A tyrosine projecting from a helix marks this site on the target, a DUF6883 domain-containing protein from Cytophagales. The site also takes in helical lysines, loop residues and strands bearing small or hydrophobic side chains. The binder is a 123-residue nanobody (VHH). All structures and binding outcomes here are computed, not measured.

Target sequence: MLFPFAEKAFIDDKKLVGYCLSETHITDKHKARVFKAALGITADNYLILKEAISTAVLIEDATFSGANAQGELYVVDFILTYKARQASIRSAWIIHFGESFPRLVSCYVNE

Starting nanobody: EVQLVESGGGLVQPGGSLRLSCAASGFTISKASMSWVRQAPGKGLEWIGRINSEGSTNYNPSLESLVTISRDNSKNTLYLQMNSLRAEDTATYYCARDEIVDEDDGYYIMDYWGQGTTVTVSS

Predicted complex (target, then binder):
Amino acid sequence: MLFPFAEKAFIDDKKLVGYCLSETHITDKHKARVFKAALGITADNYLILKEAISTAVLIEDATFSGANAQGELYVVDFILTYKARQASIRSAWIIHFGESFPRLVSCYVNE
Amino acid sequence: EVQLVESGGGLVQPGGSLRLSCAASGFTISKASMSWVRQAPGKGLEWIGRINSEGSTNYNPSLESLVTISRDNSKNTLYLQMNSLRAEDTATYYCARDEIVDEDDGYYIMDYWGQGTTVTVSS
Repeated sequence: MLFPFAEKAFIDDKKLVGYCLSETHITDKHKARVFKAALGITADNYLILKEAISTAVLIEDATFSGANAQGELYVVDFILTYKARQASIRSAWIIHFGESFPRLVSCYVNE
Repeated sequence: EVQLVESGGGLVQPGGSLRLSCAASGFTISKASMSWVRQAPGKGLEWIGRINSEGSTNYNPSLESLVTISRDNSKNTLYLQMNSLRAEDTATYYCARDEIVDEDDGYYIMDYWGQGTTVTVSS
């Protein structure tokens, strides 16, 4: 099912640079290293990933995949191709209770 | 191979109580975060609550007074106790294993699901 308000999807640049692609993050550094190894994507060229996620959220199905007290979580999986490299990407999203648009929670390469 | 098998569903009268079970294999539930989810006929999925590896529980605020999640680590089994059941609680109930996707903010997704057990609340 497509998100009903996917065009209003919120992607915080700090989430991409400071978490998803941070090779120094205490708990997430391994996922960032996989992005670099698989696609050559790092915090320095993160806009490649941001643009891909922004497109995927509009055209790919969102699957309910969890919830907490703040809202419901969904995944959007897509294929990213960059400079002849290709990988399957999982993006995780939350729609807060009381809001209607998705907010990016996390993004990583599916191994 | 990870497997989750729900049981304990069935027909129950309004106002009654029911305990559902979820037998896990292929992993140790005391080292995992686990959730219960339900789907009423013709409705979307509704998250009920979660128990983390440390035994702390977190519930959907709309259901918190009606449900209790517990586990028996020696049996590798997760439980959902439901009380004061109403017709609107008629649903298929699933257990799921959580995967953390944001350690900073504590967000999880569900990476393995059981096949579900059906609860019907009817006179």

Numbering is sequential along each chain and follows no antibody scheme. In the starting model, an acidic stretch of the binder's CDR3, D102 to D105, meets target K15, Y19, H25 and T27. Binder V101, Y107, I109 and M110 lie against the target's strands, while framework L45, W47 and W113 and CDR2 R50 cover target F64, A67 and N68. Each candidate is made from, and compared with, the incumbent, the best design so far.

The D104L variant is predicted to associate with the target less readily than the incumbent. In CDR3, D104 rests against target Y19 and hydrogen-bonds to target H25. Leucine cannot make that bond, a plausible cost, although the candidate's placement is too uncertain to check.

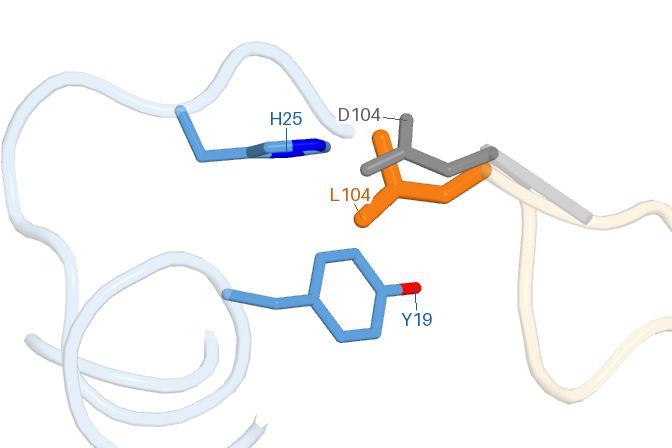
D104L near target Y19 and H25, with the old side chain in gray, the new one in orange and target residues in blue. Here and below, any dashes link polar atoms that lie close in one sampled model; the text counts only contacts that most of the models share.

For N58E, in CDR2, the prediction is a large gain in binding. The asparagine has no lasting contact, whereas glutamate lies against target N68, and binder M110 now touches target F64. The longer side chain may simply reach farther toward this strand. N58E is carried forward.

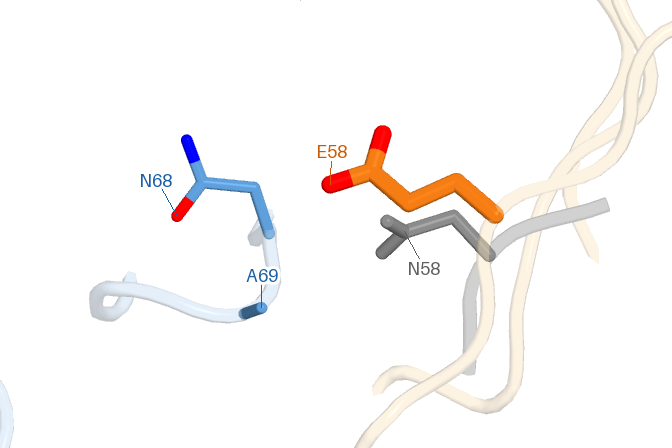
N58E beside target N68 and A69.

V101Y+E103W, both in CDR3, appears in the model to impair binding. Tyrosine gives up the valine's packing against target A92 and Y108 and its backbone hydrogen bond to target S106. Tryptophan leaves the glutamate's partners, target Y19 and T27, for target L73, A92, S106 and Y108. Binder W47 gains contacts, but binder D102 loses its salt bridge to target K15. The loop seems to rearrange at the expense of its polar contacts.

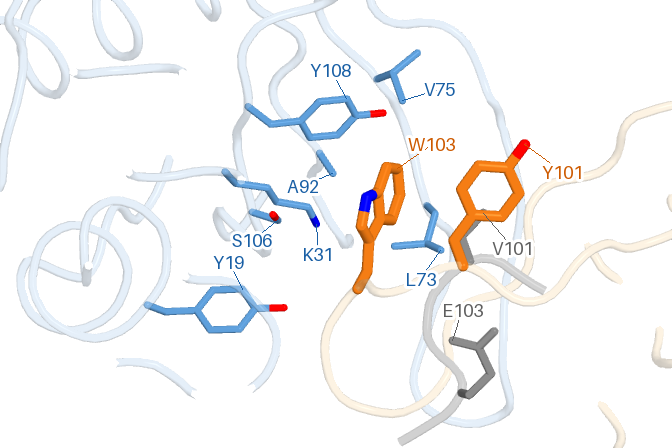
V101Y+E103W among target Y19, L73, A92, S106 and Y108, with the old binder superposed on the new pose.

When I100E+E103N is modelled, the complex is destabilized. CDR3 position 100 only grazes target K31 with either side chain, so the new acid forms no salt bridge. Binder N103 keeps the hydrogen bonding to target Y19 and adds a bond to target T27. These contacts do not explain the loss.

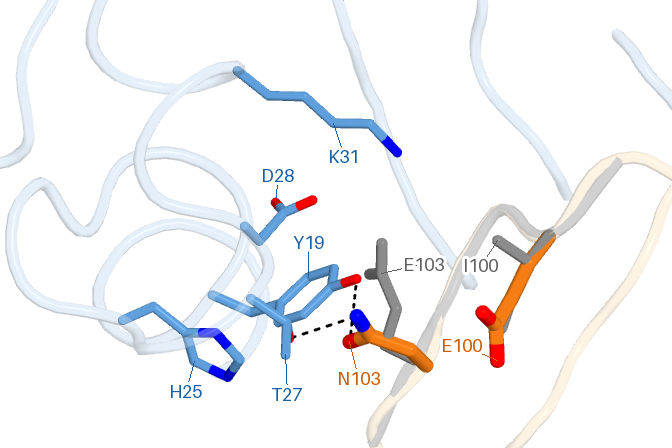
I100E+E103N with target Y19, T27, D28 and K31.

The R50M+I109Y variant looks, by prediction, like a much worse binder than the incumbent. CDR2 R50 hydrogen-bonds to the backbone of target A67, and CDR3 I109 sits against target S65 and V75. Methionine lacks arginine's donor groups and tyrosine may be too bulky, but no reliable complex emerges, and the effects cannot be separated.

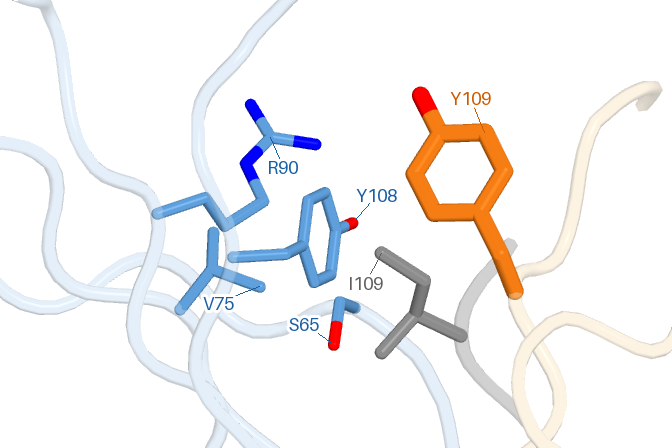
I109Y near target S65, V75, R90 and Y108.

The Y107F+I109L variant is expected to associate far less readily than the incumbent. In CDR3, Y107 spans target N68, L73, I94 and V105, while I109 meets target S65 and V75. The candidate cannot be placed with confidence. Removing a hydroxyl and moving a branch point are modest changes, which suggests a close fit at one or both positions.

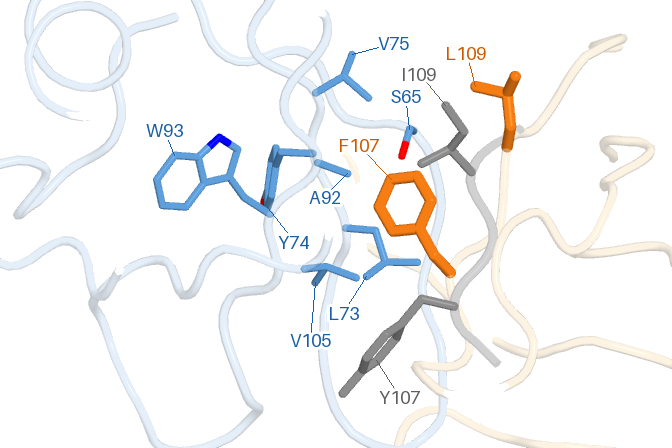
Y107F+I109L with target S65, L73, V75 and V105.

For D104Y+I109N, the computed result is a loss of binding. Binder Y104 trades the hydrogen bond to target H25 for a backbone bond to target Y19 and contact with target T27. The polar N109 leaves target V75 and only brushes target S65. The nanobody shifts, bringing its W47 and N60 against target F97 while its V101 loses target A92, S106 and Y108. The new contacts apparently do not compensate.

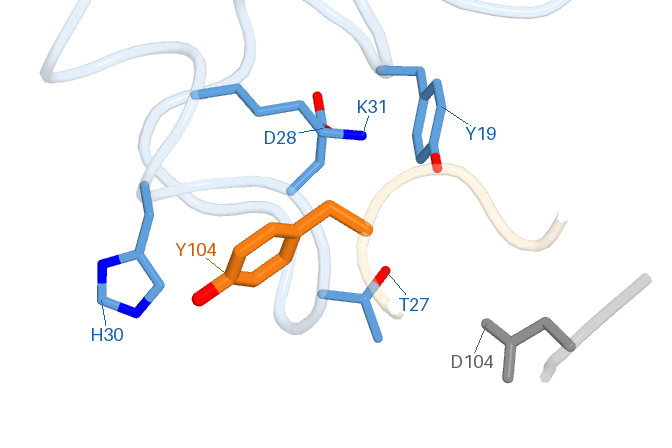
D104Y near target Y19, T27 and D28, with the old binder superposed on the new pose.

D102Y, in CDR3, appears to weaken predicted binding. Tyrosine retains contact with target K15, Y19 and V105 but cannot form the aspartate's salt bridge to the lysine. Binder D105 also loses its salt bridge there, and binder E103 and D104 lose contacts with target Y19. The aspartate may therefore help to seat the whole acidic stretch.

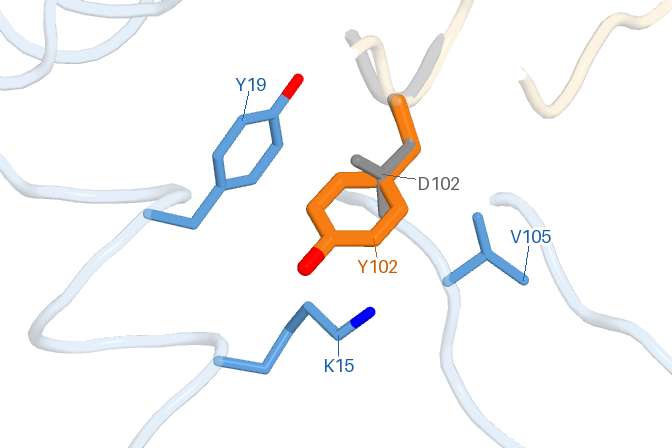
D102Y with target K15, Y19 and V105.

When N52Y is modelled, the complex is stabilized. Neither side chain at this CDR2 position touches the target consistently, so the contacts offer no explanation, though an indirect effect on loop shape is possible. The incumbent now carries N52Y+N58E.

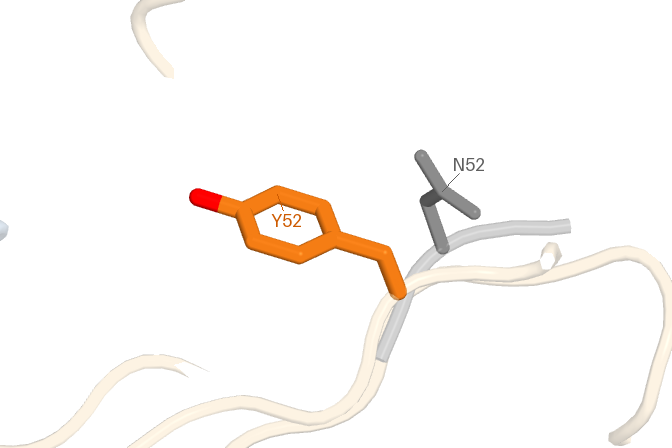
N52Y, with no target residue near enough to be drawn.

On this new background, the D102Y variant looks like a far worse binder than the incumbent in the prediction. Tyrosine again lies against target K15, Y19 and V105, the salt bridges from binder D102 and D105 to the lysine disappear, and binder D104 leaves target Y19. Aromatic packing seems a poor substitute for charge pairing here.

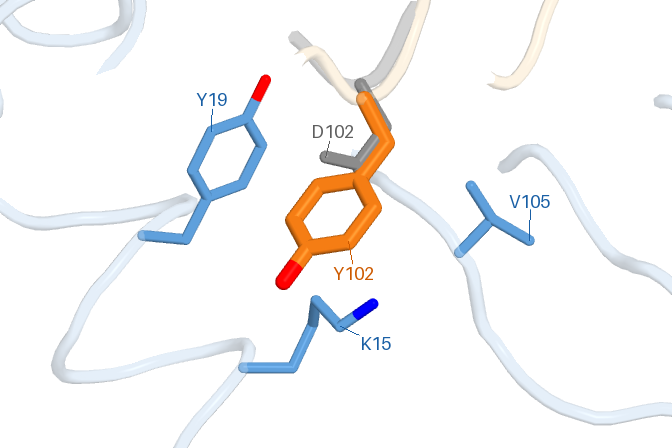
D102Y in the N52Y+N58E background, with target K15, Y19 and V105.

The V101M+D104H variant is predicted to associate much less readily than the incumbent. Binder V101 engages target S106 and Y108, and binder D104 engages target Y19 and H25. Both replacements are larger and either could disturb the fit, but the modelled arrangement is too doubtful to show how.

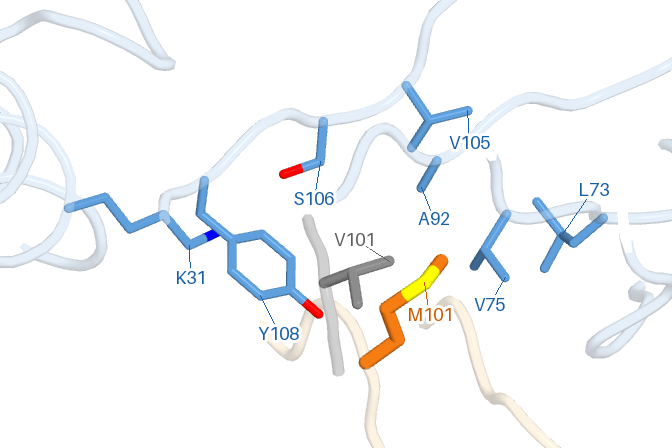
V101M near target A92, V105, S106 and Y108.

For M110L, in CDR3, the prediction is essentially no change in binding. Leucine preserves the backbone-to-backbone hydrogen bond with target S65 and the packing against target S65 and G66. It loses target F64, which binder W113 picks up, while binder V101 gains packing against target S106. A contact made through the main chain plausibly tolerates this exchange. The incumbent is retained.

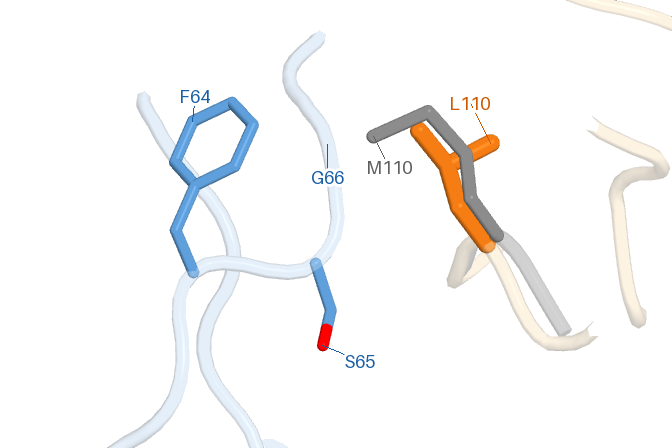
M110L beside target F64, S65 and G66.

E58F appears in the model to impair binding severely. In the incumbent, this CDR2 glutamate touches target N68 and hydrogen-bonds to the backbone of target A69. Phenylalanine cannot make such a bond, and the candidate has no dependable placement. Since the shorter asparagine also fares poorly, the position may need both reach and a hydrogen-bond acceptor.

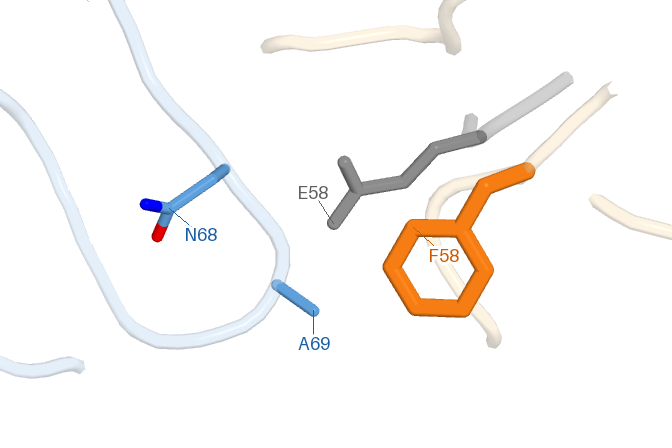
E58F beside target N68 and A69.

When S33A+M110L is modelled, the complex is stabilized. Position 33, in CDR1, has no persistent target contact before or after. Binder L110, W113 and V101 behave as with M110L alone, and binder E58 loses its packing against target N68. Because M110L alone is about neutral, the gain probably comes from S33A or from the pairing, for reasons the contacts do not reveal. Both mutations are carried forward.

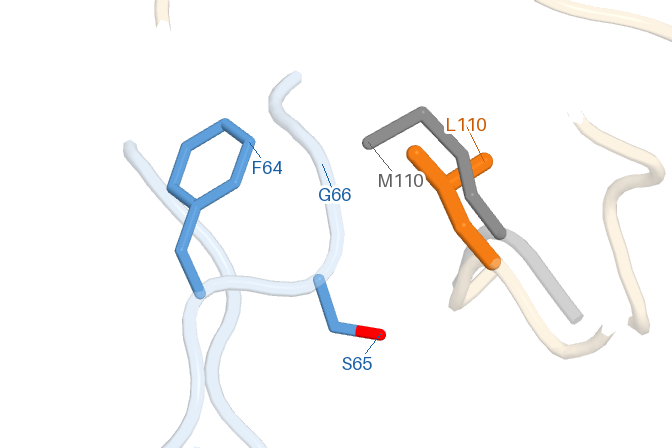
The M110L mutation of S33A+M110L, with target F64, S65 and G66.

The D104W+I109Q variant looks, as computed, like a much poorer binder than the incumbent. It puts a large ring in place of the aspartate bonded to target H25, and an amide in place of the isoleucine lying against target S65, L73 and V75. Either could be a chemical mismatch, but there is no trustworthy complex to inspect.

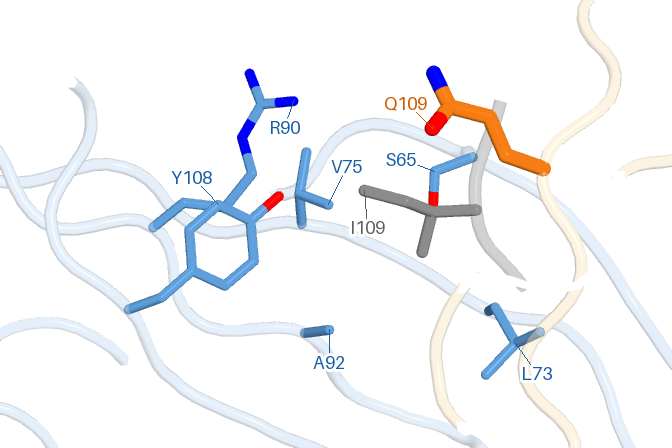
I109Q near target S65, L73 and V75.

The V101T variant is expected to associate far less readily than the incumbent. Binder V101 nestles against target S106 and Y108, with a backbone hydrogen bond to the serine. Threonine has nearly the same shape but exchanges a methyl for a hydroxyl. Its contacts cannot be assigned reliably, yet the result suggests that this position needs to be nonpolar.

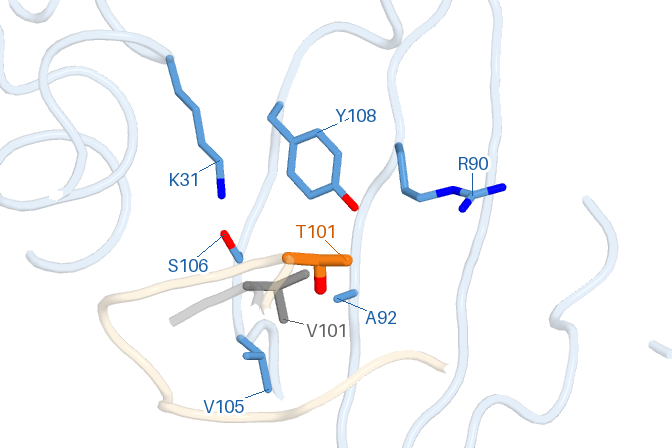
V101T superposed on the earlier design's pose, with target A92, S106 and Y108.

For V101F, the prediction is a large loss of binding. Phenylalanine keeps the position nonpolar, but the model again finds no convincing placement. The ring may exceed the space beside target S106 and Y108, implying that size matters as well as polarity.

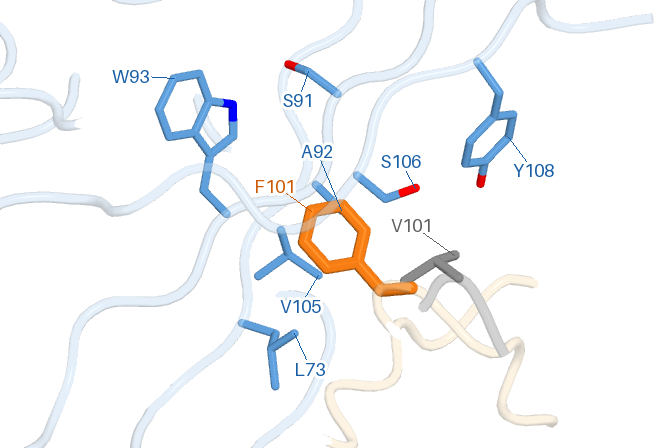
V101F superposed on the earlier design's pose, with target L73, A92, S106 and Y108.

E99K, in CDR3, appears to have no appreciable effect on predicted binding. Both side chains only skim target Y108, which may be why the charge reversal is tolerated. Binder V101 gains backbone hydrogen bonds to target Y19 and K31 without evident benefit, and the incumbent is retained.

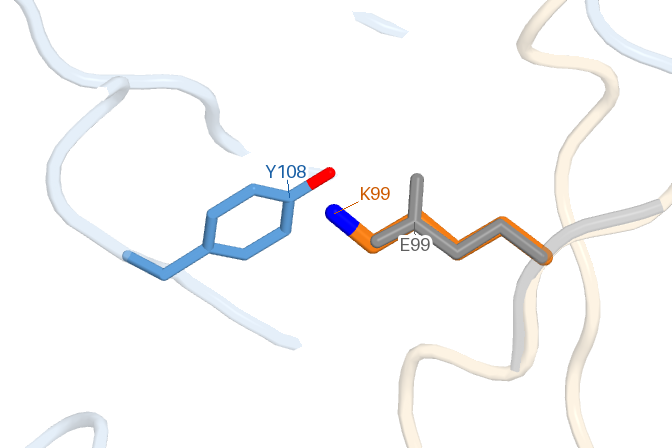
E99K beside target Y108.

The best design overall is S33A+N52Y+N58E+M110L. It is predicted to bind far better than the starting nanobody, and its interface is modelled with confidence.

Final nanobody: EVQLVESGGGLVQPGGSLRLSCAASGFTISKAAMSWVRQAPGKGLEWIGRIYSEGSTEYNPSLESLVTISRDNSKNTLYLQMNSLRAEDTATYYCARDEIVDEDDGYYILDYWGQGTTVTVSS

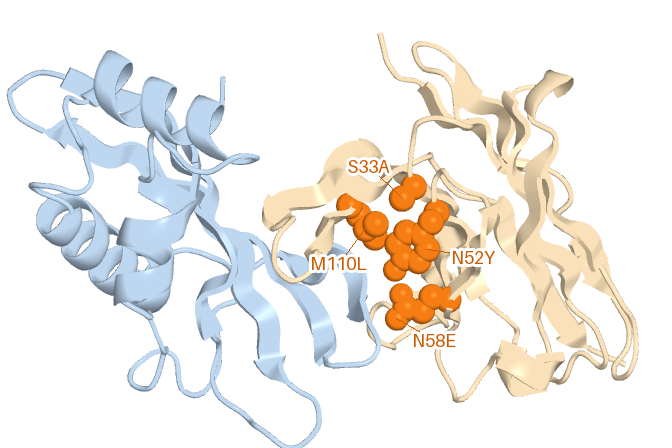
The whole final complex, with the target in pale blue, the binder in pale orange and side chains that differ from the start as orange spheres.

The predictions favor a binder that offers acidic side chains to the target's helix and adjoining loop. Binder D102 and D105 pair with target K15, while binder E103 and D104 engage target Y19, H25 and T27. Against the strands, they favor closely fitted packing: a compact, nonpolar V101 at target S106 and Y108, Y107 over target L73, I94 and V105, and I109 at target S65, L73 and V75. The preferences at binder positions 50, 103, 107 and 109 are less certain, since these change only in paired mutations, and D105 is never varied.

Along target F64 to A69, the favored binder hydrogen-bonds to the main chain through R50, E58 and the backbone of residue 110, which can be methionine or leucine, while framework L45, W47 and W113 supply packing. Glutamate at binder position 58 brings the largest predicted gain, and binder Y52 and A33 (the latter with L110) are favored without steady contact. The changes to avoid are aromatic replacements at binder positions 58, 101 and 102, a polar side chain at 101, and loss of the aspartates facing target K15 and H25.